Designing a minibinder for an Edaphobacter HPt domain

The target is an HPt domain-containing protein from Edaphobacter.

Target sequence: MERGHVRPSAGDSLHLSALELILELIMDQKTEAKVDHLIAELWRKNLPSLRDRLDMLDRAAAEAASGKLTEATRAEAQSIAHKLAGNLGMFGYPKGSEVASKMEHALKTPTSETLLTLTELAKQLRQTLPGL

Starting binder sequence: PPPLSPAERAAAERAEARRLAFVFARRMLRNLIRILERGEVSSAEIVEDLREQLEEHLPALRRNGLISFDPDEIRRVFEELIDEFRRSQ

Co-folded model of the target and the binder:
């Protein structure tokens, strides 16, 4: 930190990363409320698609458990899990994002052992999401 | 405090729109930072998914009085924040 003109005690903001400083400087309670409303509306609109994606993952898990997982279903489920990992992270569901990422990895490099975890992972995924 | 001139009001409105874009982008990225660090989801994929969702729901956003959100401005802010995060590693 340059020592020339800086008066100490100016504040903790001088120690924040550039990213954290930018975000802190633009925060206020009214803006936060508007953004909460926007995120809630986007989430609500997302729910029908989310339900369809979760149903597809459940079907893939059931097929894997019975030894009947086709390559077409595996690839589709992998793509869905990949997109859910990003999407749930953006909407503030980090546990759901992590579970979706684990499902993607099991589908990407499938083994008998990893495919058997899909049923439990699919249950965990639903448990991380409100209104499901 | 004195009333704002038309130019000052327009500047305040642009600053508010950008502030909203930053808060929105921060909220959407907050829980992705760990995933981005592991390289499991690319920043380009996140930005494209966000763009598609905003475009799909834009009419509803406008009906709810959220028309000050510009999908292109939000996308640019996402890209700026992701780049800043990458440089800070």
């Amino acid at each position: 930190m340059e020592r020339g003109h800086v008066r100490p005690s100016a504040g903790d903001s001088l120690h924040l990363s550039a990213l954290e400083l930018i975000l802190e400087l633009i925060m206020d309670q009214k803006t936060e409320a508007k953004v909460d409303h926007l995120i809630a509306e986007l989430w609500r609109k997302n729910l029908p698609s989310l339900r369809d994606r979760l149903d597809m993952l459940d079907r893939a898990a059931a097929e894997a458990a019975s030894g009947k997982l086709t390559e077409a279903t595996r690839a589709e489920a992998q793509s869905i899990a990949h997109k859910l990992a990003g999407n749930l992270g953006m909407f503030g569901y980090p546990k759901g994002s992590e579970v979706a990422s684990k499902m993607e990895h099991a589908l990407k490099t499938p083994t008998s052992e990893t495919l058997l975890t899909l049923t439990e992972l699919a249950k965990q995924l639903r448990q991380t999401l409100p209104g499901l | 405090p004195p009333p704002l001139s038309p130019a000052e009001r327009a500047a305040a409105e642009r600053a508010e729109a950008r502030r909203l874009a930053f808060v929105f982008a921060r909220r959407m990225l907050r829980n992705l930072i760990r995933i981005l660090e592991r390289g499991e989801v690319s920043s380009a994929e996140i930005v494209e998914d966000l763009r598609e969702q905003l475009e799909e729901h834009l009419p509803a956003l406008r009906r709810n009085g959220l028309i000050s959100f510009d999908p292109d401005e939000i996308r640019r802010v996402f890209e700026e924040l992701i780049d800043e995060f990458r440089r800070s590693q």

Every structure here is a prediction, and every statement about binding is inferred from those structures, not measured.

1. Q: What does R19Y+E45Y do to the starting binder, our first template? R19, in helix 1, grazes target I26, D28 and T31, while E45, in helix 2, rests against target H82 and hydrogen-bonds to it. A: Predicted affinity falls steeply. The model finds no reliable placement for the binder, so the tyrosines' contacts are unknown. Exchanging flexible charged side chains for bulky rings may disturb the fit, but either mutation could be responsible.

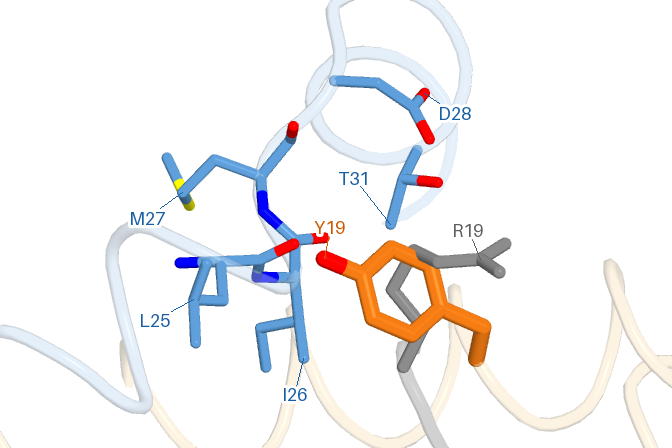
R19Y, laid onto the template's pose near target I26, D28 and T31, with the old side chain gray, the new one orange and target residues blue. The close-ups each come from a single predicted structure, whose polar contacts are dashed; only those that persist from model to model count as bonds in the text.

2. Q: How does F22V+R26I+E84W fare? In helix 1, F22 lies against target I22 and I26, and R26 meets target L23 and M27 while forming a salt bridge with target E32. E84, in helix 3, only brushes target L19. A: The set is predicted to be very harmful, and no dependable complex emerges. Valine offers less greasy surface than phenylalanine, and isoleucine cannot pair with an acid, so helix 1 may lose its grip.

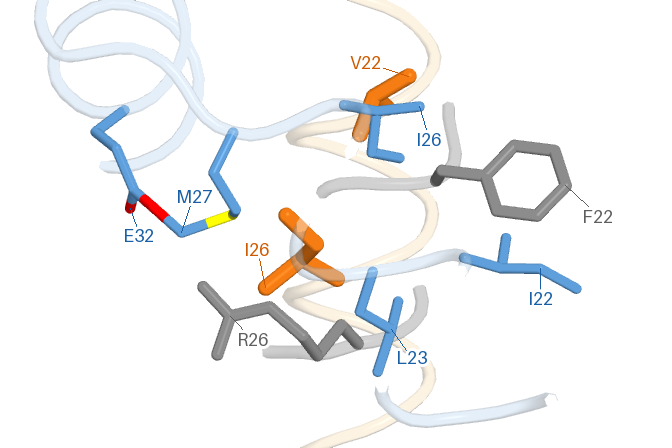
R26I and F22V overlaid on the template's pose, with target I22, L23, I26, M27 and E32.

3. Q: And F22I+R26K+A60S? F22 and R26 again start on the target stretch from I22 to E32, and A60, in helix 2, lightly touches target K45. A: Again predicted affinity decreases sharply, with the binder's position uncertain. Keeping a positive charge at 26 is not enough in this combination. Both designs that change this pair remove the F22 ring and the arginine's broad charged tip, so either might matter.

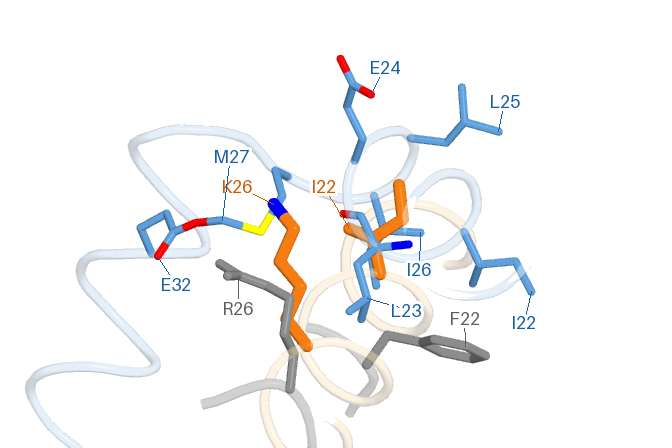
R26K and F22I overlaid on the template's pose, with target I22, L23, I26, M27 and E32.

4. Q: What follows from R27F+L61F+L81F? R27, in helix 1, forms salt bridges with target E32 and D36 and leans on target I39. L61 in helix 2 contacts target L38, and L81 in helix 3 contacts target L19. A: A large fall in predicted affinity follows, and the docking is too uncertain to read. Phenylalanine cannot replace arginine's charge pairing, and the rings at 61 and 81 could also crowd spaces that suit leucine.

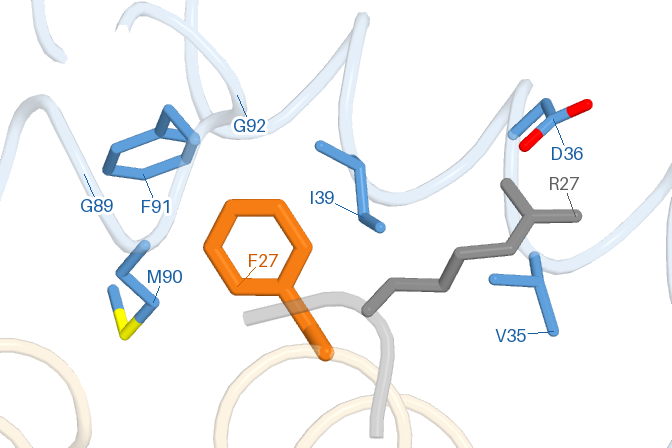
R27F shown with target V35, D36, I39 and M90.

5. Q: What about R27Y+E45H+H57E? R27 pairs with target E32 and D36, E45 bonds to target H82, and H57, in helix 2, sits against target L42 and K45. A: These mutations are predicted to be strongly harmful, leaving no trustworthy pose. Tyrosine can donate a hydrogen bond but has no positive charge for the target's acids. That is a plausible cause, though the other mutations may contribute.

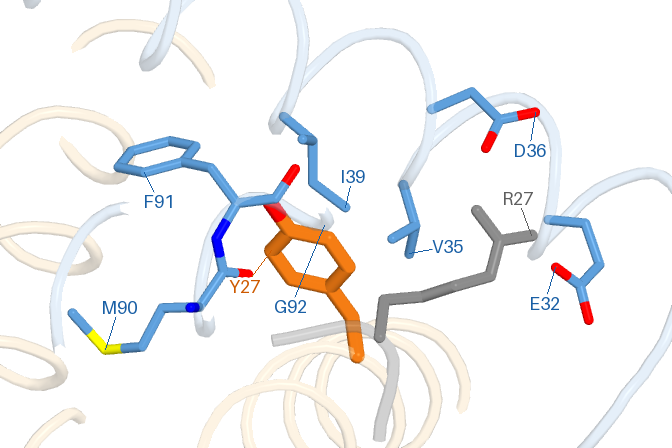
R27Y overlaid on the template's pose, with target E32, V35, D36 and I39.

6. Q: What happens with R63E+N64L, at the end of helix 2? R63 has no lasting contact with the target, and N64 just reaches target H37 and E41. A: Predicted affinity rises greatly, and this design becomes the template. E63 forms a salt bridge with target K45, while L64 settles against target L38, E41, L42 and K45. The pose shifts: binder F24 trades target L38 for M90, and binder N31 bonds to the backbone of target G86. The gain probably comes from offering lysine an opposite charge and covering greasy surface with leucine, though the shares cannot be separated.

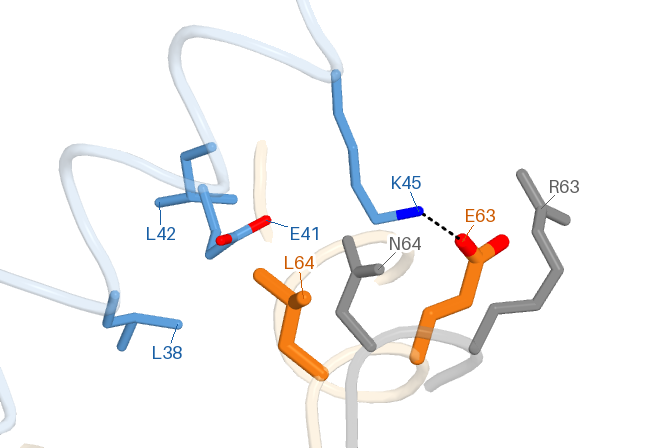
N64L and R63E with target L38, E41, L42 and K45, the old binder laid onto the new pose.

7. Q: How does the new template respond to R27L+I35V+E84A? R27 still pairs with target E32 and D36 and lies on target V35 and I39. I35, in helix 1, skims target A85, G86 and S97, and E84 has no regular partner. A: Predicted affinity decreases greatly, and the model cannot settle on a complex. Leucine, like phenylalanine and tyrosine, leaves the target's acids without their counter-charge. That shared pattern suggests arginine matters here, although it is never changed alone.

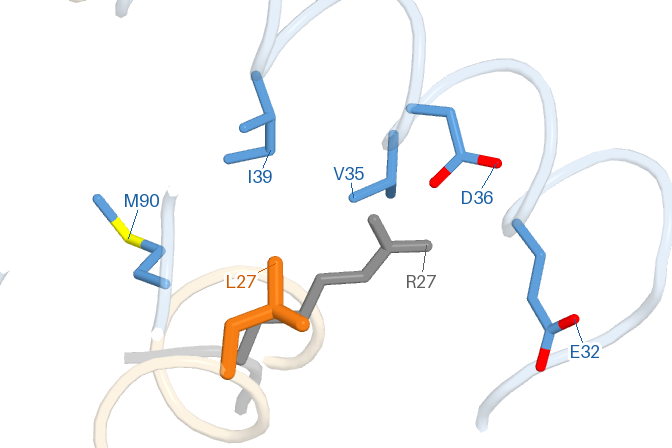
R27L shown with target E32, V35, D36 and I39.

8. Q: What is the effect of E16L+H57R? E16, in helix 1, makes a salt bridge with target K34. H57 now hydrogen-bonds to target N87 and touches target F91. A: The pair is predicted to be very harmful, with no credible binding arrangement. Leucine cannot keep the salt bridge, and arginine at 57 may be too long, or be repelled by nearby target K45.

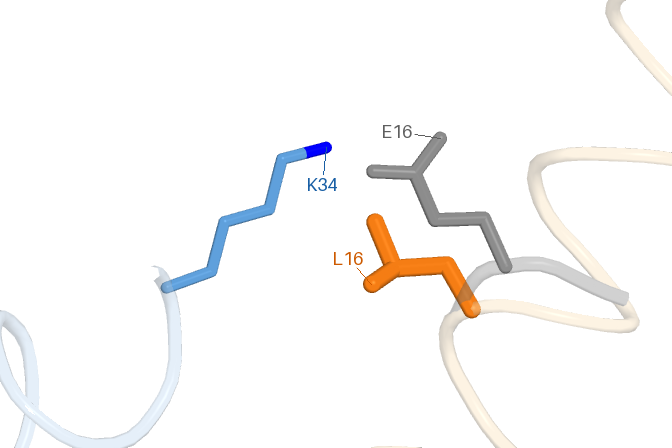
E16L overlaid on the template's pose beside target K34.

9. Q: Where does I35Q+L81H+F85M lead? I35 lightly contacts target A85, G86 and S97, while L81 and F85, in helix 3, have no consistent target contact. A: Predicted affinity falls, so the template stays. Q35 only grazes target A85 and S101, H81 finds no partner, and M85 brushes target A18. These contacts explain little. Glutamine may suit the spot less than a hydrophobic residue, or the helix 3 mutations may loosen the binder's own core.

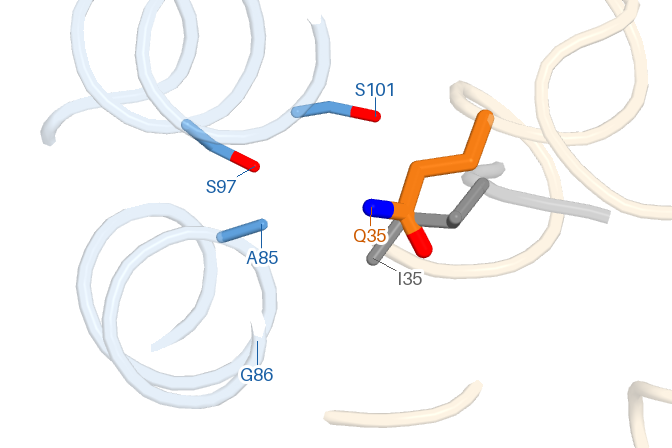
I35Q shown with target A85, G86, S97 and S101.

10. Q: What comes of L64M+F85Y+S88T? L64 nestles against target L38, E41, L42 and K45. In helix 3, F85 makes no steady contact and S88 just meets target H15. A: The mutations look conservative, yet predicted affinity falls a long way and the pose becomes unreliable. Flexible methionine may fill the patch less well than branched leucine, or tyrosine's hydroxyl may disturb the fold. No contacts are available to decide.

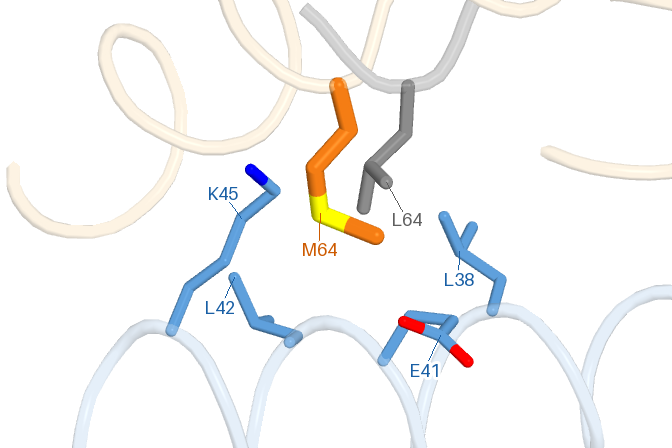
L64M shown with target L38, E41, L42 and K45.

11. Q: What does L20I+I35L+H57N change? L20, in helix 1, rests on target T31 and K34. I35 skims target A85, G86 and S97, and H57 engages target N87 and F91. A: The set is predicted to be helpful and gives the next template. I20 makes only light contacts, L35 sits more firmly on target A85, and N57 turns to target L42. Binder F24 also regains target L38, and binder E56 swaps a hydrogen bond to target N87 for a salt bridge with target K83. Small changes in shape probably let the helices seat better, but no single mutation can be credited.

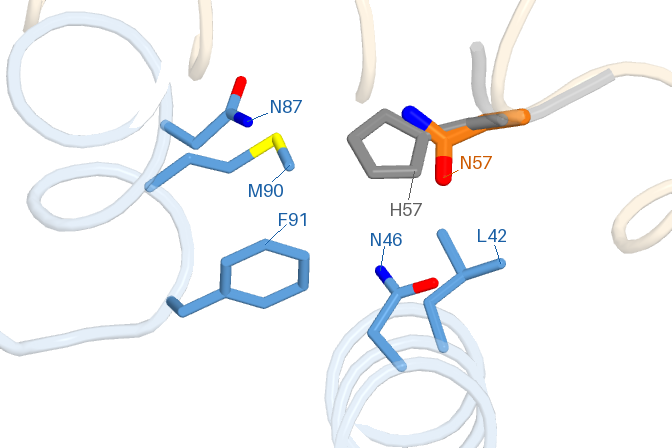
H57N shown with target L42, N46, N87 and F91.

12. Q: What about E45R+I67G? E45 now lies close to the like charge of target E104, and I67, in the loop after helix 2, has no stable target contact. A: Predicted affinity decreases, and the template is kept. R45 lies against target H82 and hydrogen-bonds to it but forms no salt bridge with target E104, while binder D49 loses its packing on target H82. Glycine may make the loop too flexible, masking any benefit from removing the charge repulsion.

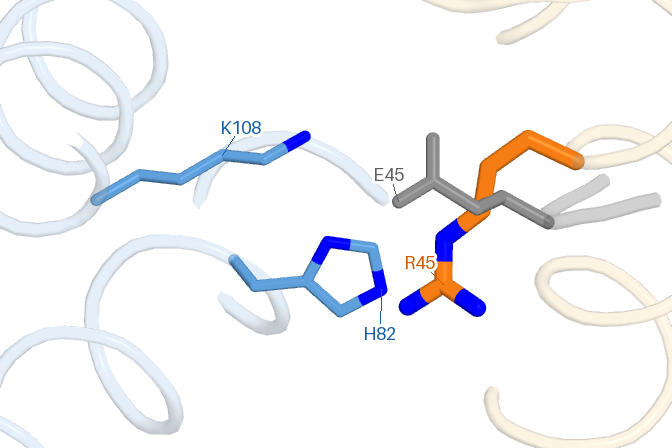
E45R shown with target H82 and K108.

13. Q: How does E48R+D49Y, in helix 2, perform? E48 has no regular target partner, and D49 touches and hydrogen-bonds to target H82. A: This pair is predicted to be harmful and is not adopted. R48 bonds to target H82, and Y49 covers target H82 and G86 while bonding to target E104. However, binder N31 loses its bond to the backbone of target G86, and binder E56 its salt bridge with target K83. The new contacts may not repay these losses, and binder E45 remains acidic.

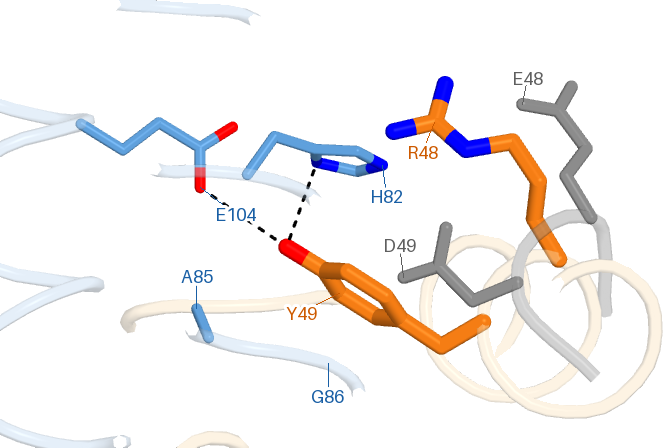
D49Y and E48R shown with target H82, A85, G86 and E104.

14. Q: What results from F24W+E40R+L64Q? F24, in helix 1, lies on target L38, I39, L42 and M90. E40, in the loop after it, hydrogen-bonds to target S101 and, through a backbone bond, to target H105. L64 contacts target E41, L42 and K45. A: There is a large decrease in predicted affinity. W24 keeps only target M90, Q64 keeps only target K45, and R40 approaches the like charge of target K102. Lost hydrophobic packing and added repulsion probably act together.

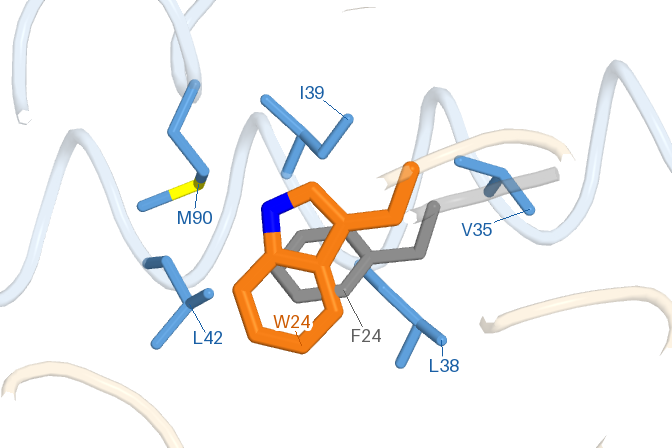
F24W shown with target V35, L38, I39, L42 and M90.

15. Q: What happens when E45R+E48R+D49Y are combined? In the template, E45 sits near acidic target E104, E48 has no steady partner, and D49 bonds to target H82. A: Predicted affinity increases greatly, making this the template. R45 forms a salt bridge with target E104, R48 bonds to target H82, and Y49 spreads over target H82, A85 and G86 and bonds to target S101. The pose shifts, and binder N31 now bonds to the backbone of target M90. This design differs from design 13 only by E45R, so that mutation is decisive in this setting, probably by turning repulsion into attraction. Design 12 suggests it needs its new neighbors, or was held back there by I67G.

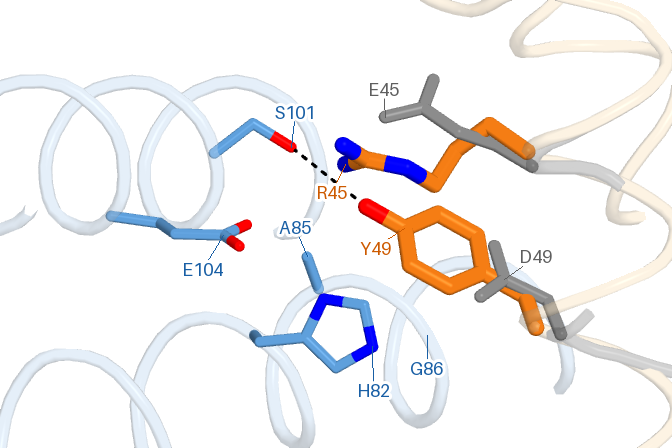
D49Y and E45R with target H82, A85, G86, S101 and E104, the old binder laid onto the new pose.

16. Q: What does I20S+R34D+Y49I do? In helix 1, I20 lightly touches target T31, K34, V35 and L38, and R34 grazes target G92. Y49 covers target H82, A85 and G86 and bonds to target S101. A: The set is predicted to be harmless but no better, so the template stands. S20 still brushes target T31 and V35, D34 has no lasting contact, and I49 keeps only target G86. Binder R45 gives up its salt bridge with target E104 but gains hydrogen bonds to target H82, which may compensate. Neither the tyrosine nor that salt bridge appears indispensable.

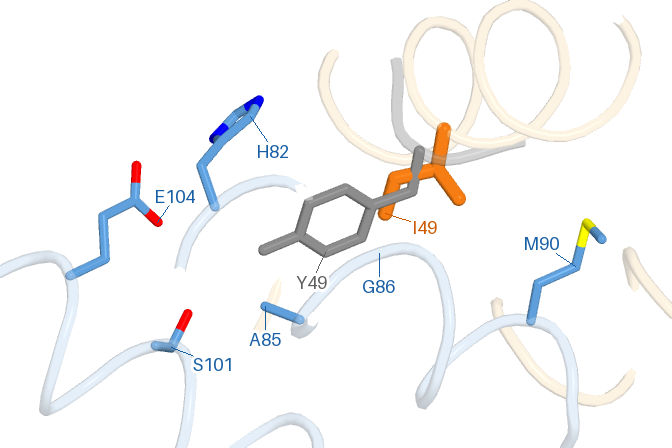
Y49I shown with target H82, A85, G86, S101 and E104.

The best overall is design 15, which carries L20I+I35L+E45R+E48R+D49Y+H57N+R63E+N64L. Its interface is modelled with confidence, and its predicted affinity is far above that of the starting binder.

Final sequence: PPPLSPAERAAAERAEARRIAFVFARRMLRNLIRLLERGEVSSARIVRYLREQLEENLPALRELGLISFDPDEIRRVFEELIDEFRRSQ

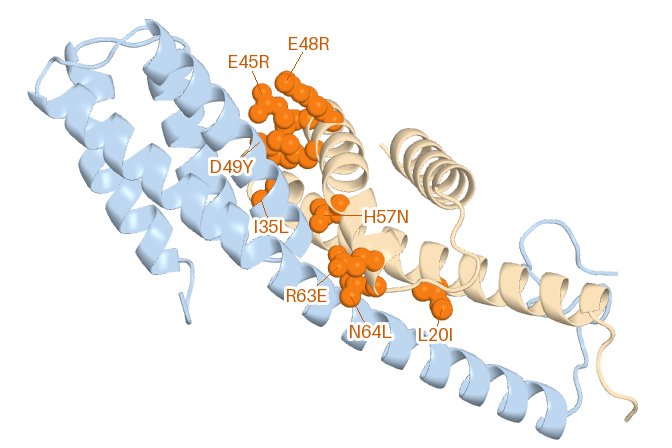
The whole final complex, with the target pale blue, the binder pale orange and the side chains that differ from the start as orange spheres.

What does this target want from a binder? The predictions favor hydrophobic side chains on binder helices 1 and 2: F24, L61 and L64 over target L38 and L42, and M28 and L32 against target M90. Around these they favor matched charges, with binder E16 at target K34, R27 at target E32 and D36, and E63 at target K45. Near target H82 and E104, they favor replacing the binder's acids at 45, 48 and 49 together, with arginines at 45 and 48 and either tyrosine or isoleucine at 49. Binder positions 20 and 34 appear tolerant.

The predictions disfavor designs that remove the charge at 16 or 27, replace F22 and R26, enlarge F24, exchange L64, put a charge at 57 or bring a positive residue near target K102. These warnings come from combined mutations, so each is an inference about its position.